Interviewer: The site on RecX, a regulatory protein from unclassified Xanthomonadales, mixes greasy side chains with amides and charges of both signs. How does a small helical binder cover the greasy parts without stranding a polar group? Here are the sequences.

The target, possibly a single domain of the protein: MVSTATAGMWQTPPMVRTPPPPSSPRDRAIGLLARREQSQRELQRKLIAKGVTADAAKATVEQLAQARLQSDPRFAGMIVRKRSQDGYGPLRIRMELHSHGISTEQIELALAAEAVDWQQLAQRLYQRKFADQPASSFKERAKRANWLAQRGFPSELASRLAHLLGDD

The starting minibinder, 64 residues long: MSEKEELEEIIEILDGIIFKLIKIRTKLAEKGGEEAERKYRRVLEILKRVQRLLDYVREEKAKA

Backbone model:
Amino acid sequence: MVSTATAGMWQTPPMVRTPPPPSSPRDRAIGLLARREQSQRELQRKLIAKGVTADAAKATVEQLAQARLQSDPRFAGMIVRKRSQDGYGPLRIRMELHSHGISTEQIELALAAEAVDWQQLAQRLYQRKFADQPASSFKERAKRANWLAQRGFPSELASRLAHLLGDD
Amino acid sequence: MSEKEELEEIIEILDGIIFKLIKIRTKLAEKGGEEAERKYRRVLEILKRVQRLLDYVREEKAKA
């Protein structure tokens, strides 16, 4: 049976009449994690910025890590994917992950798992940036090698692609 | 601190040294000139040696 819409007035849902309780540190952290992966260090810092004590923030984040709601391995994988897609090399990614307090072991596992071909990526970036134009001066070759090295590609690879020492 | 944790700390230090050396060579390349080029080439040699040390430490950590 289809009822006729005879409600004399529209009313907002009852939830507007009582305020929700203050969010716990756990609920706030879950909300942040729902947006994207976050490192333990980053999540703790955000909780502290919202007024959570350092001890409570640490305990909360550790509990979420044990429940696998927070994961430094997943965060590391996300960073490797994003930074490689943006044209950054592994040294830059290692330094960023170090700053998040992620262990060297976890960093290398994330790099291996994503299996980026750093040589091919660097070669494509070099070709796109410099369009195979020859560089006759040492200054120009060094500029190109430094450009790749600053993006975090291994120095030997950057030197080879830029012909830093081999075309003289 | 375990041996593995000590080696991890050394790896972090060596990674940081490599980045600082890259900054130094970049400034030398921007400066230009024969003296800066000689210093640049010397920094390249230092970078090779630091990388070899880093590779060695990574191998030792893998054994631990």

Designer: That depends on the neighbours at each position, so each round compares one change to the binder with the incumbent, the best design so far. All structures and binding effects here are model predictions, not experimental findings.

Interviewer: K61, on the binder's second helix, only grazes the target's E105. Suppose K61S is introduced. What happens to binding?

Designer: It is predicted to improve, and the variant becomes the incumbent. Serine makes no lasting contact, but the binder's R58 now rests against the target's R94. Shedding a long, little-used side chain may let this end of the helix settle.

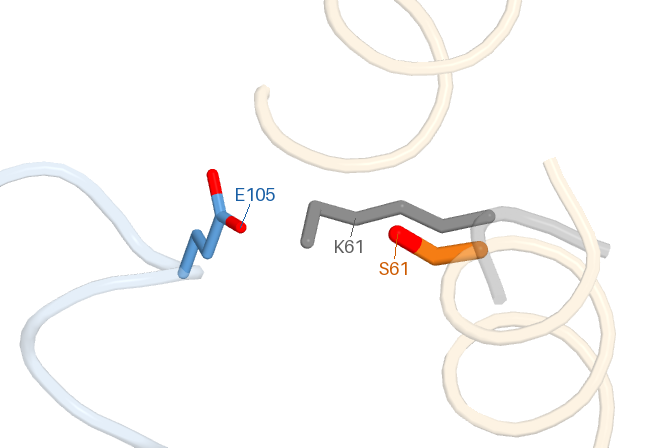
K61S beside the target's E105, with the old side chain gray, the new one orange and target residues blue. Throughout, dashed lines are the polar contacts of just the one model drawn; only those that persist from model to model count as bonds in the text.

Interviewer: E37, also on the second helix, lies against the target's F138. Does E37T show enhanced affinity over the incumbent?

Designer: No, predicted affinity is greatly diminished, and E37 stays. No reliable bound arrangement emerges, so any reason is tentative. Threonine is short and branches next to the backbone, which may cost both reach toward F138 and helix stability.

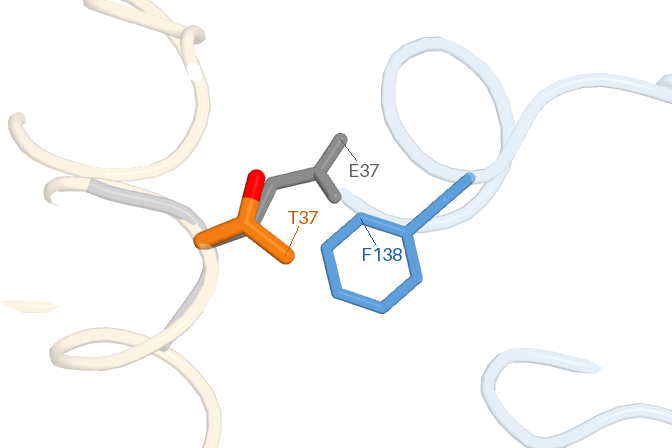
E37T laid onto the earlier design's pose, with the target's F138.

Interviewer: Further along that helix, K48 brushes the target's E156. Is K48H bad news for binding?

Designer: Yes, the prediction is weaker binding, so lysine stays. Histidine lies against the target's S155 and E156, and contacts shift along the first helix. Trading a flexible positive charge for a mostly neutral ring may be unhelpful beside a glutamate.

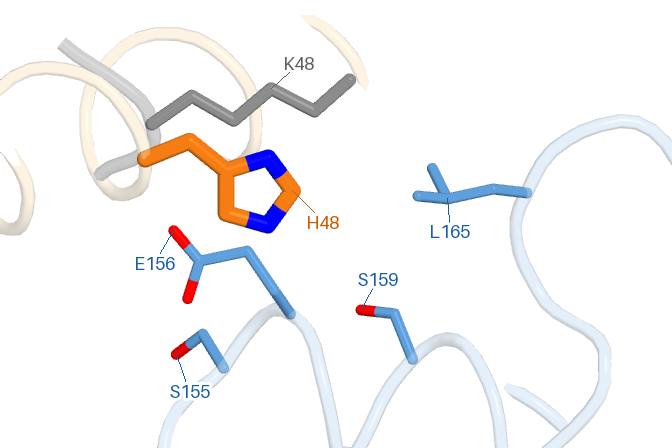
K48H with the target's S155, E156, S159 and L165.

Interviewer: D15, on the first helix, touches the target's L91 and hydrogen-bonds to its H98. D15L: gain, loss, or wash?

Designer: A predicted gain, and it joins K61S in the incumbent. Leucine nestles against the target's R94 and M95, while the binder's E8 rearranges its hydrogen bonds to the target's T104. Burying a carboxylate is costly, so a hydrocarbon probably suits this greasy patch better, even without the bond to H98.

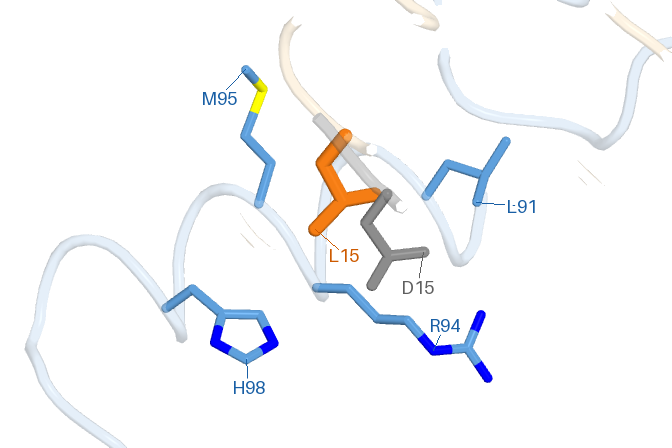
D15L with the target's L91, R94, M95 and H98.

Interviewer: With L15 now against the target's R94 and M95, can L15I out-bind the incumbent?

Designer: No, it ties in the model, and leucine stays. Isoleucine keeps those partners and adds the target's L91, though the binder's Y40 and Q51 give up some contact. Hydrophobic character seems to matter more here than exact branching.

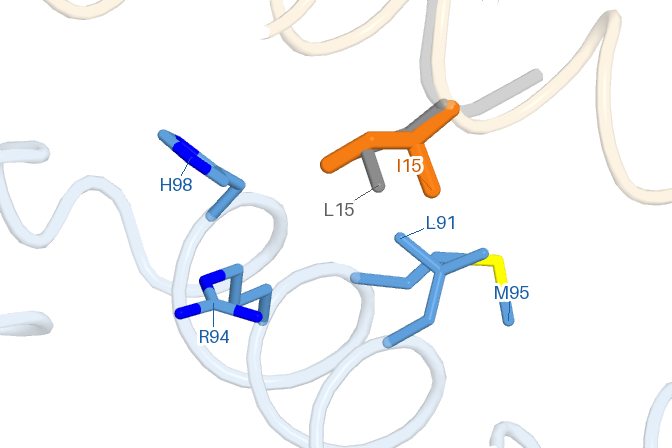
L15I with the target's L91, R94, M95 and H98.

Interviewer: R25, on the first helix, presses against the target's N146 and hydrogen-bonds to it. What would R25Q do to binding?

Designer: It would likely improve a great deal, and the change is carried forward. Glutamine itself hardly reaches N146. Instead, the binder's I22 backbone and T26 form hydrogen bonds to that asparagine, and the binder's K48 forms a salt bridge with the target's E156. I infer that the bulky, charged arginine obstructs a better fit.

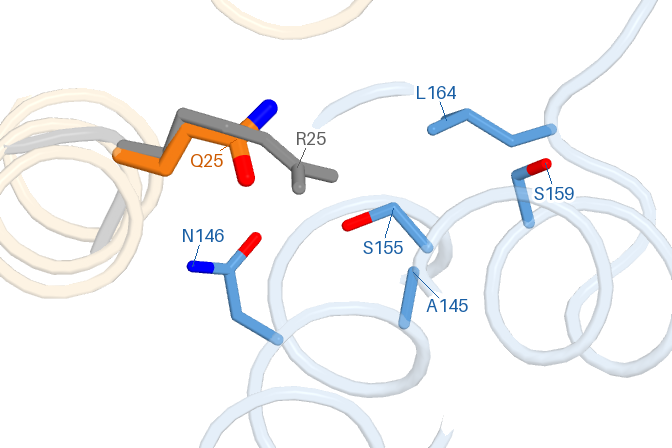
R25Q with the target's A145, N146, S155, S159 and L164.

Interviewer: Besides that backbone bond, I22 covers the target's A149 and Q150. Is affinity enhanced with I22L?

Designer: No, the computed affinity is comparable, so isoleucine remains. Leucine keeps the same contacts, and the binder's Q25 now bonds to the target's N146. Either isomer apparently supplies enough nonpolar surface.

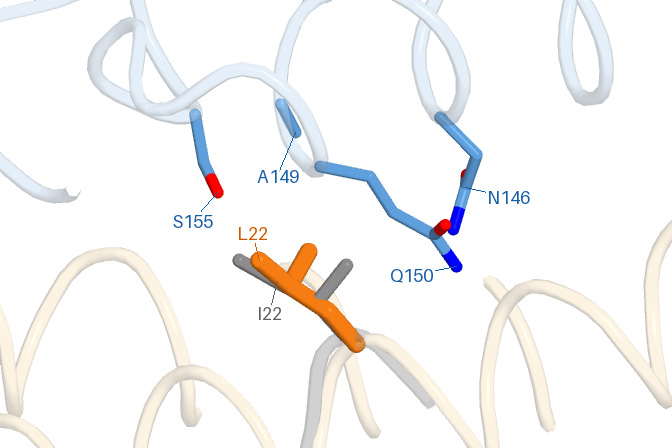
I22L with the target's N146, A149, Q150 and S155.

Interviewer: In the incumbent, Q25 only skims the target's N146. Is Q25S bad news?

Designer: Neither good nor bad for predicted binding, and glutamine stays. Serine hydrogen-bonds to N146, while the binder's Y40 loses its bond to the target's A142 backbone. The tie supports the idea that removing arginine matters more than adding glutamine.

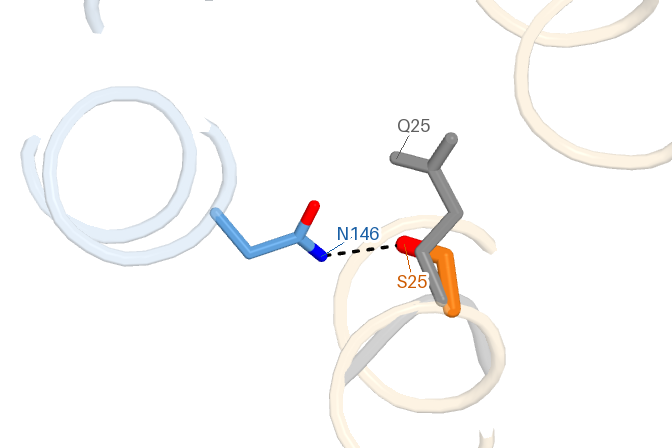
Q25S with the target's N146.

Interviewer: E8, early in the first helix, lies along the target's S103 and T104, bonding to the threonine's backbone and side chain. Quick check on E8K: gain, loss, or wash?

Designer: A predicted wash, so E8 remains. Lysine bonds to the backbone of the target's G101 instead, and comes near a like charge, the target's R41. Surviving a charge reversal suggests that the glutamate's bonds are dispensable.

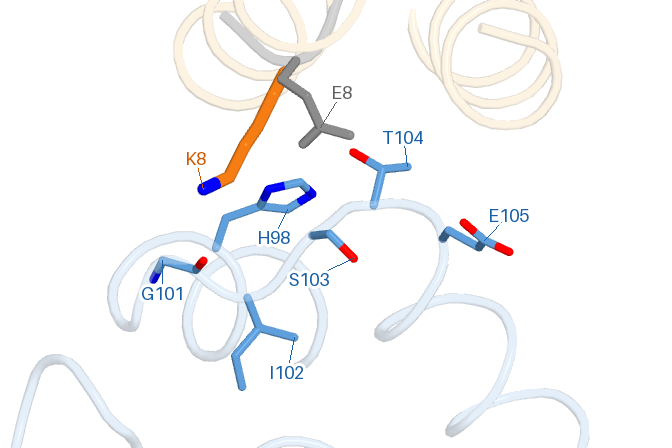
E8K with the target's H98 and residues G101 through E105.

Interviewer: Back to E37, against the target's F138. Can E37Q beat the incumbent?

Designer: No, it is expected to tie and is not adopted. Glutamine has the same reach and still meets F138, so the negative charge looks unnecessary.

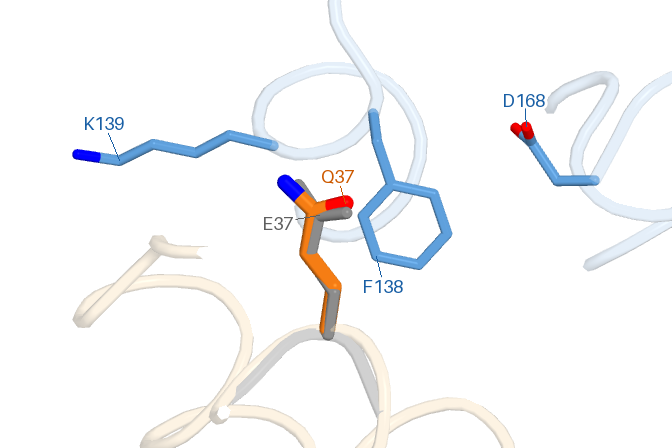
E37Q with the target's F138, K139 and D168.

Interviewer: Q51, on the second helix, touches the target's S155 and bonds to its backbone and hydroxyl. Suppose we introduce Q51E?

Designer: Probably little change in predicted binding, and Q51 stays. Glutamate keeps those bonds and also meets the target's P154. Both side chains can accept hydrogen bonds, which may be all this spot needs.

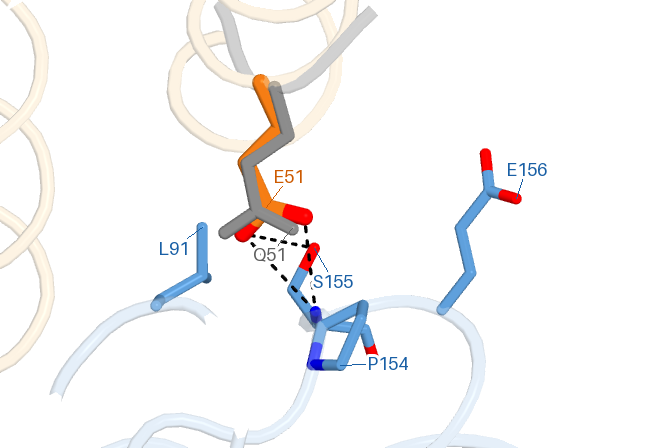
Q51E with the target's L91, P154, S155 and E156.

Interviewer: Does E8A, removing the side chain that bonds to the target's T104, enhance affinity?

Designer: No, modelled affinity is comparable, and the incumbent stands. Alanine makes only glancing contact with the target's H98 and T104, while the binder's S61 picks up a hydrogen bond to T104, perhaps compensating.

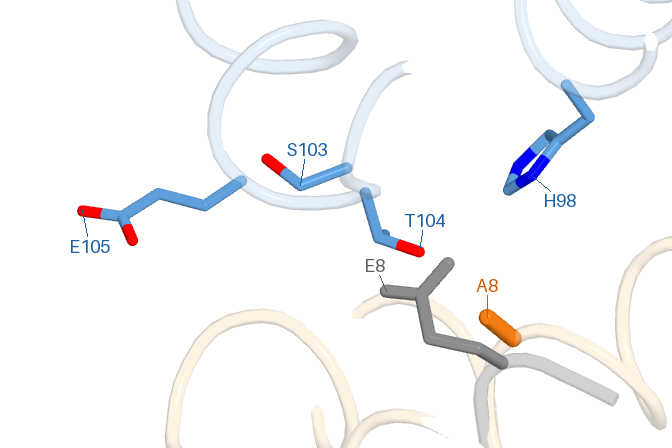
E8A with the target's H98, S103, T104 and E105.

Interviewer: Is E37K, which reverses the charge beside the target's F138, bad news for binding?

Designer: It is predicted to be neither good nor bad, so E37 stays. Lysine holds the F138 contact and adds a salt bridge to the target's D168, with no net benefit. Glutamate, glutamine and lysine all offer an unbranched, helix-friendly stem, which is plausibly what threonine lacks.

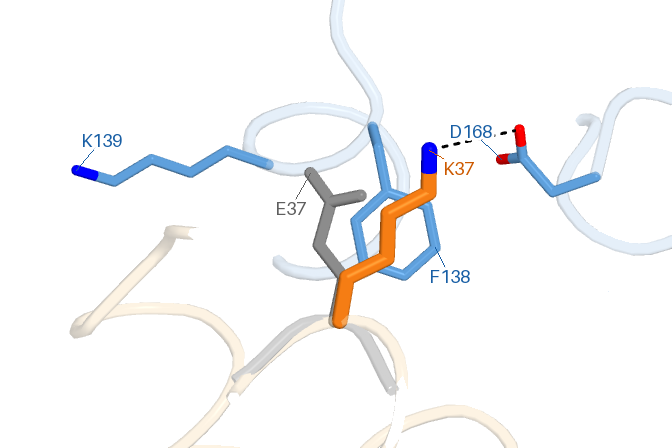
E37K with the target's F138, K139 and D168.

Interviewer: E12, on the first helix, leans on the target's H98. Gain, loss, or wash for E12Y?

Designer: A wash in the model, and it is not kept. Tyrosine spreads across the target's M95, H98 and S99, yet the broader contact brings no advantage. The contacts don't reveal why.

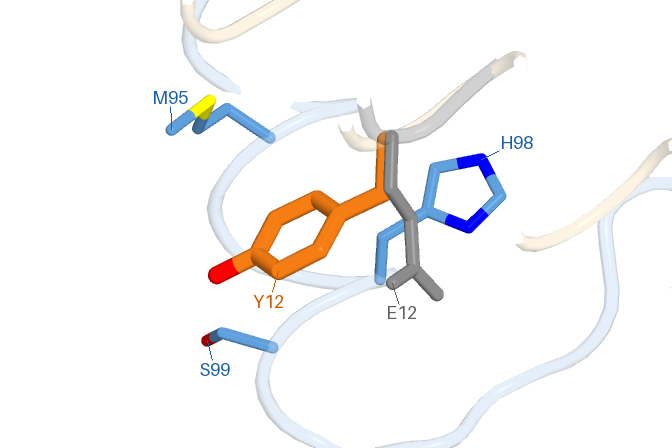
E12Y with the target's M95, H98 and S99.

Interviewer: Can E8L, putting a hydrocarbon where glutamate meets the target's S103 and T104, out-bind the incumbent?

Designer: No, its predicted binding falls short, so E8 is retained. Leucine touches T104 without hydrogen-bonding. Lost bonds alone can't explain that, since alanine lacks them too. Perhaps this polar edge accepts a small or flexible polar side chain but not greasy bulk.

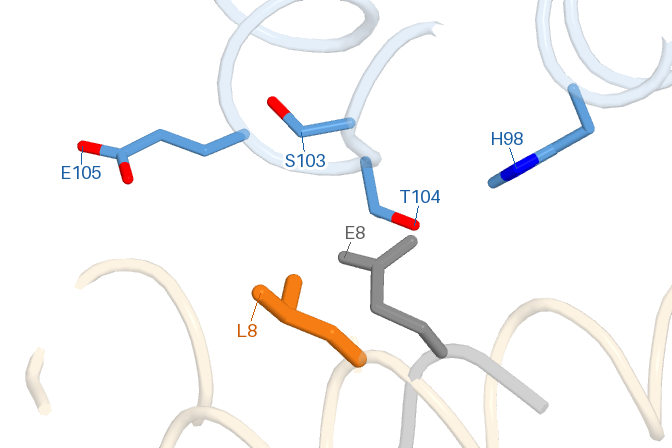
E8L with the target's H98, S103, T104 and E105.

Interviewer: T26, on the first helix, hydrogen-bonds to the target's N146 and Q150. What would happen with T26E?

Designer: Binding would likely change little, and threonine stays. Glutamate keeps only the bond to Q150, and the binder's Y40 also lets go of N146. The contacts don't explain why those losses are tolerated.

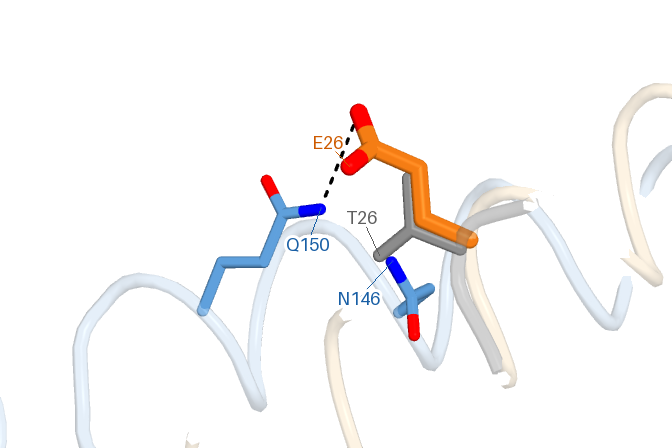
T26E with the target's N146 and Q150.

Interviewer: Which design comes out best overall?

Designer: D15L/R25Q/K61S, which is predicted to bind far better than the start, with a confidently modelled interface.

Its sequence is: MSEKEELEEIIEILLGIIFKLIKIQTKLAEKGGEEAERKYRRVLEILKRVQRLLDYVREESAKA

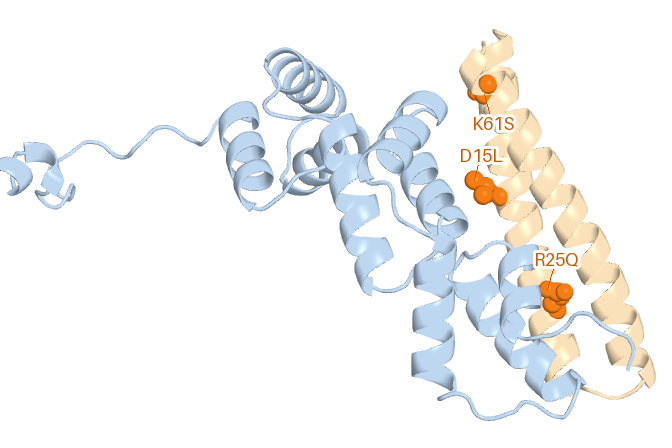
The whole final complex, with the target pale blue, the binder pale orange and the side chains changed at positions 15, 25 and 61 as orange spheres.

Interviewer: So what does this target want from a binder?

Designer: The predictions favor a hydrophobic stripe along the first helix: leucine or isoleucine at 15 against the target's R94 and M95, and either one at 22 against its A149 and Q150. The binder's I11 and F19 extend that stripe, and its Y40 contacts the target's F138, A142, N146 and L164, though those positions are untested.

At binder position 25, they favor a neutral polar residue smaller than arginine, apparently leaving neighbours room to reach the target's N146. Position 37 suits a long, unbranched side chain of any charge against the target's F138. Lysine at 48 pairs with the target's E156, glutamine or glutamate at 51 bonds to its S155, and serine is preferred to lysine at 61.

In the binder, the predictions argue against leucine at 8, aspartate at 15, arginine at 25, histidine at 48 and especially threonine at 37. Extra contacts alone often leave predicted binding unchanged, while the gains come from replacing charged side chains that seem poorly suited to their surroundings.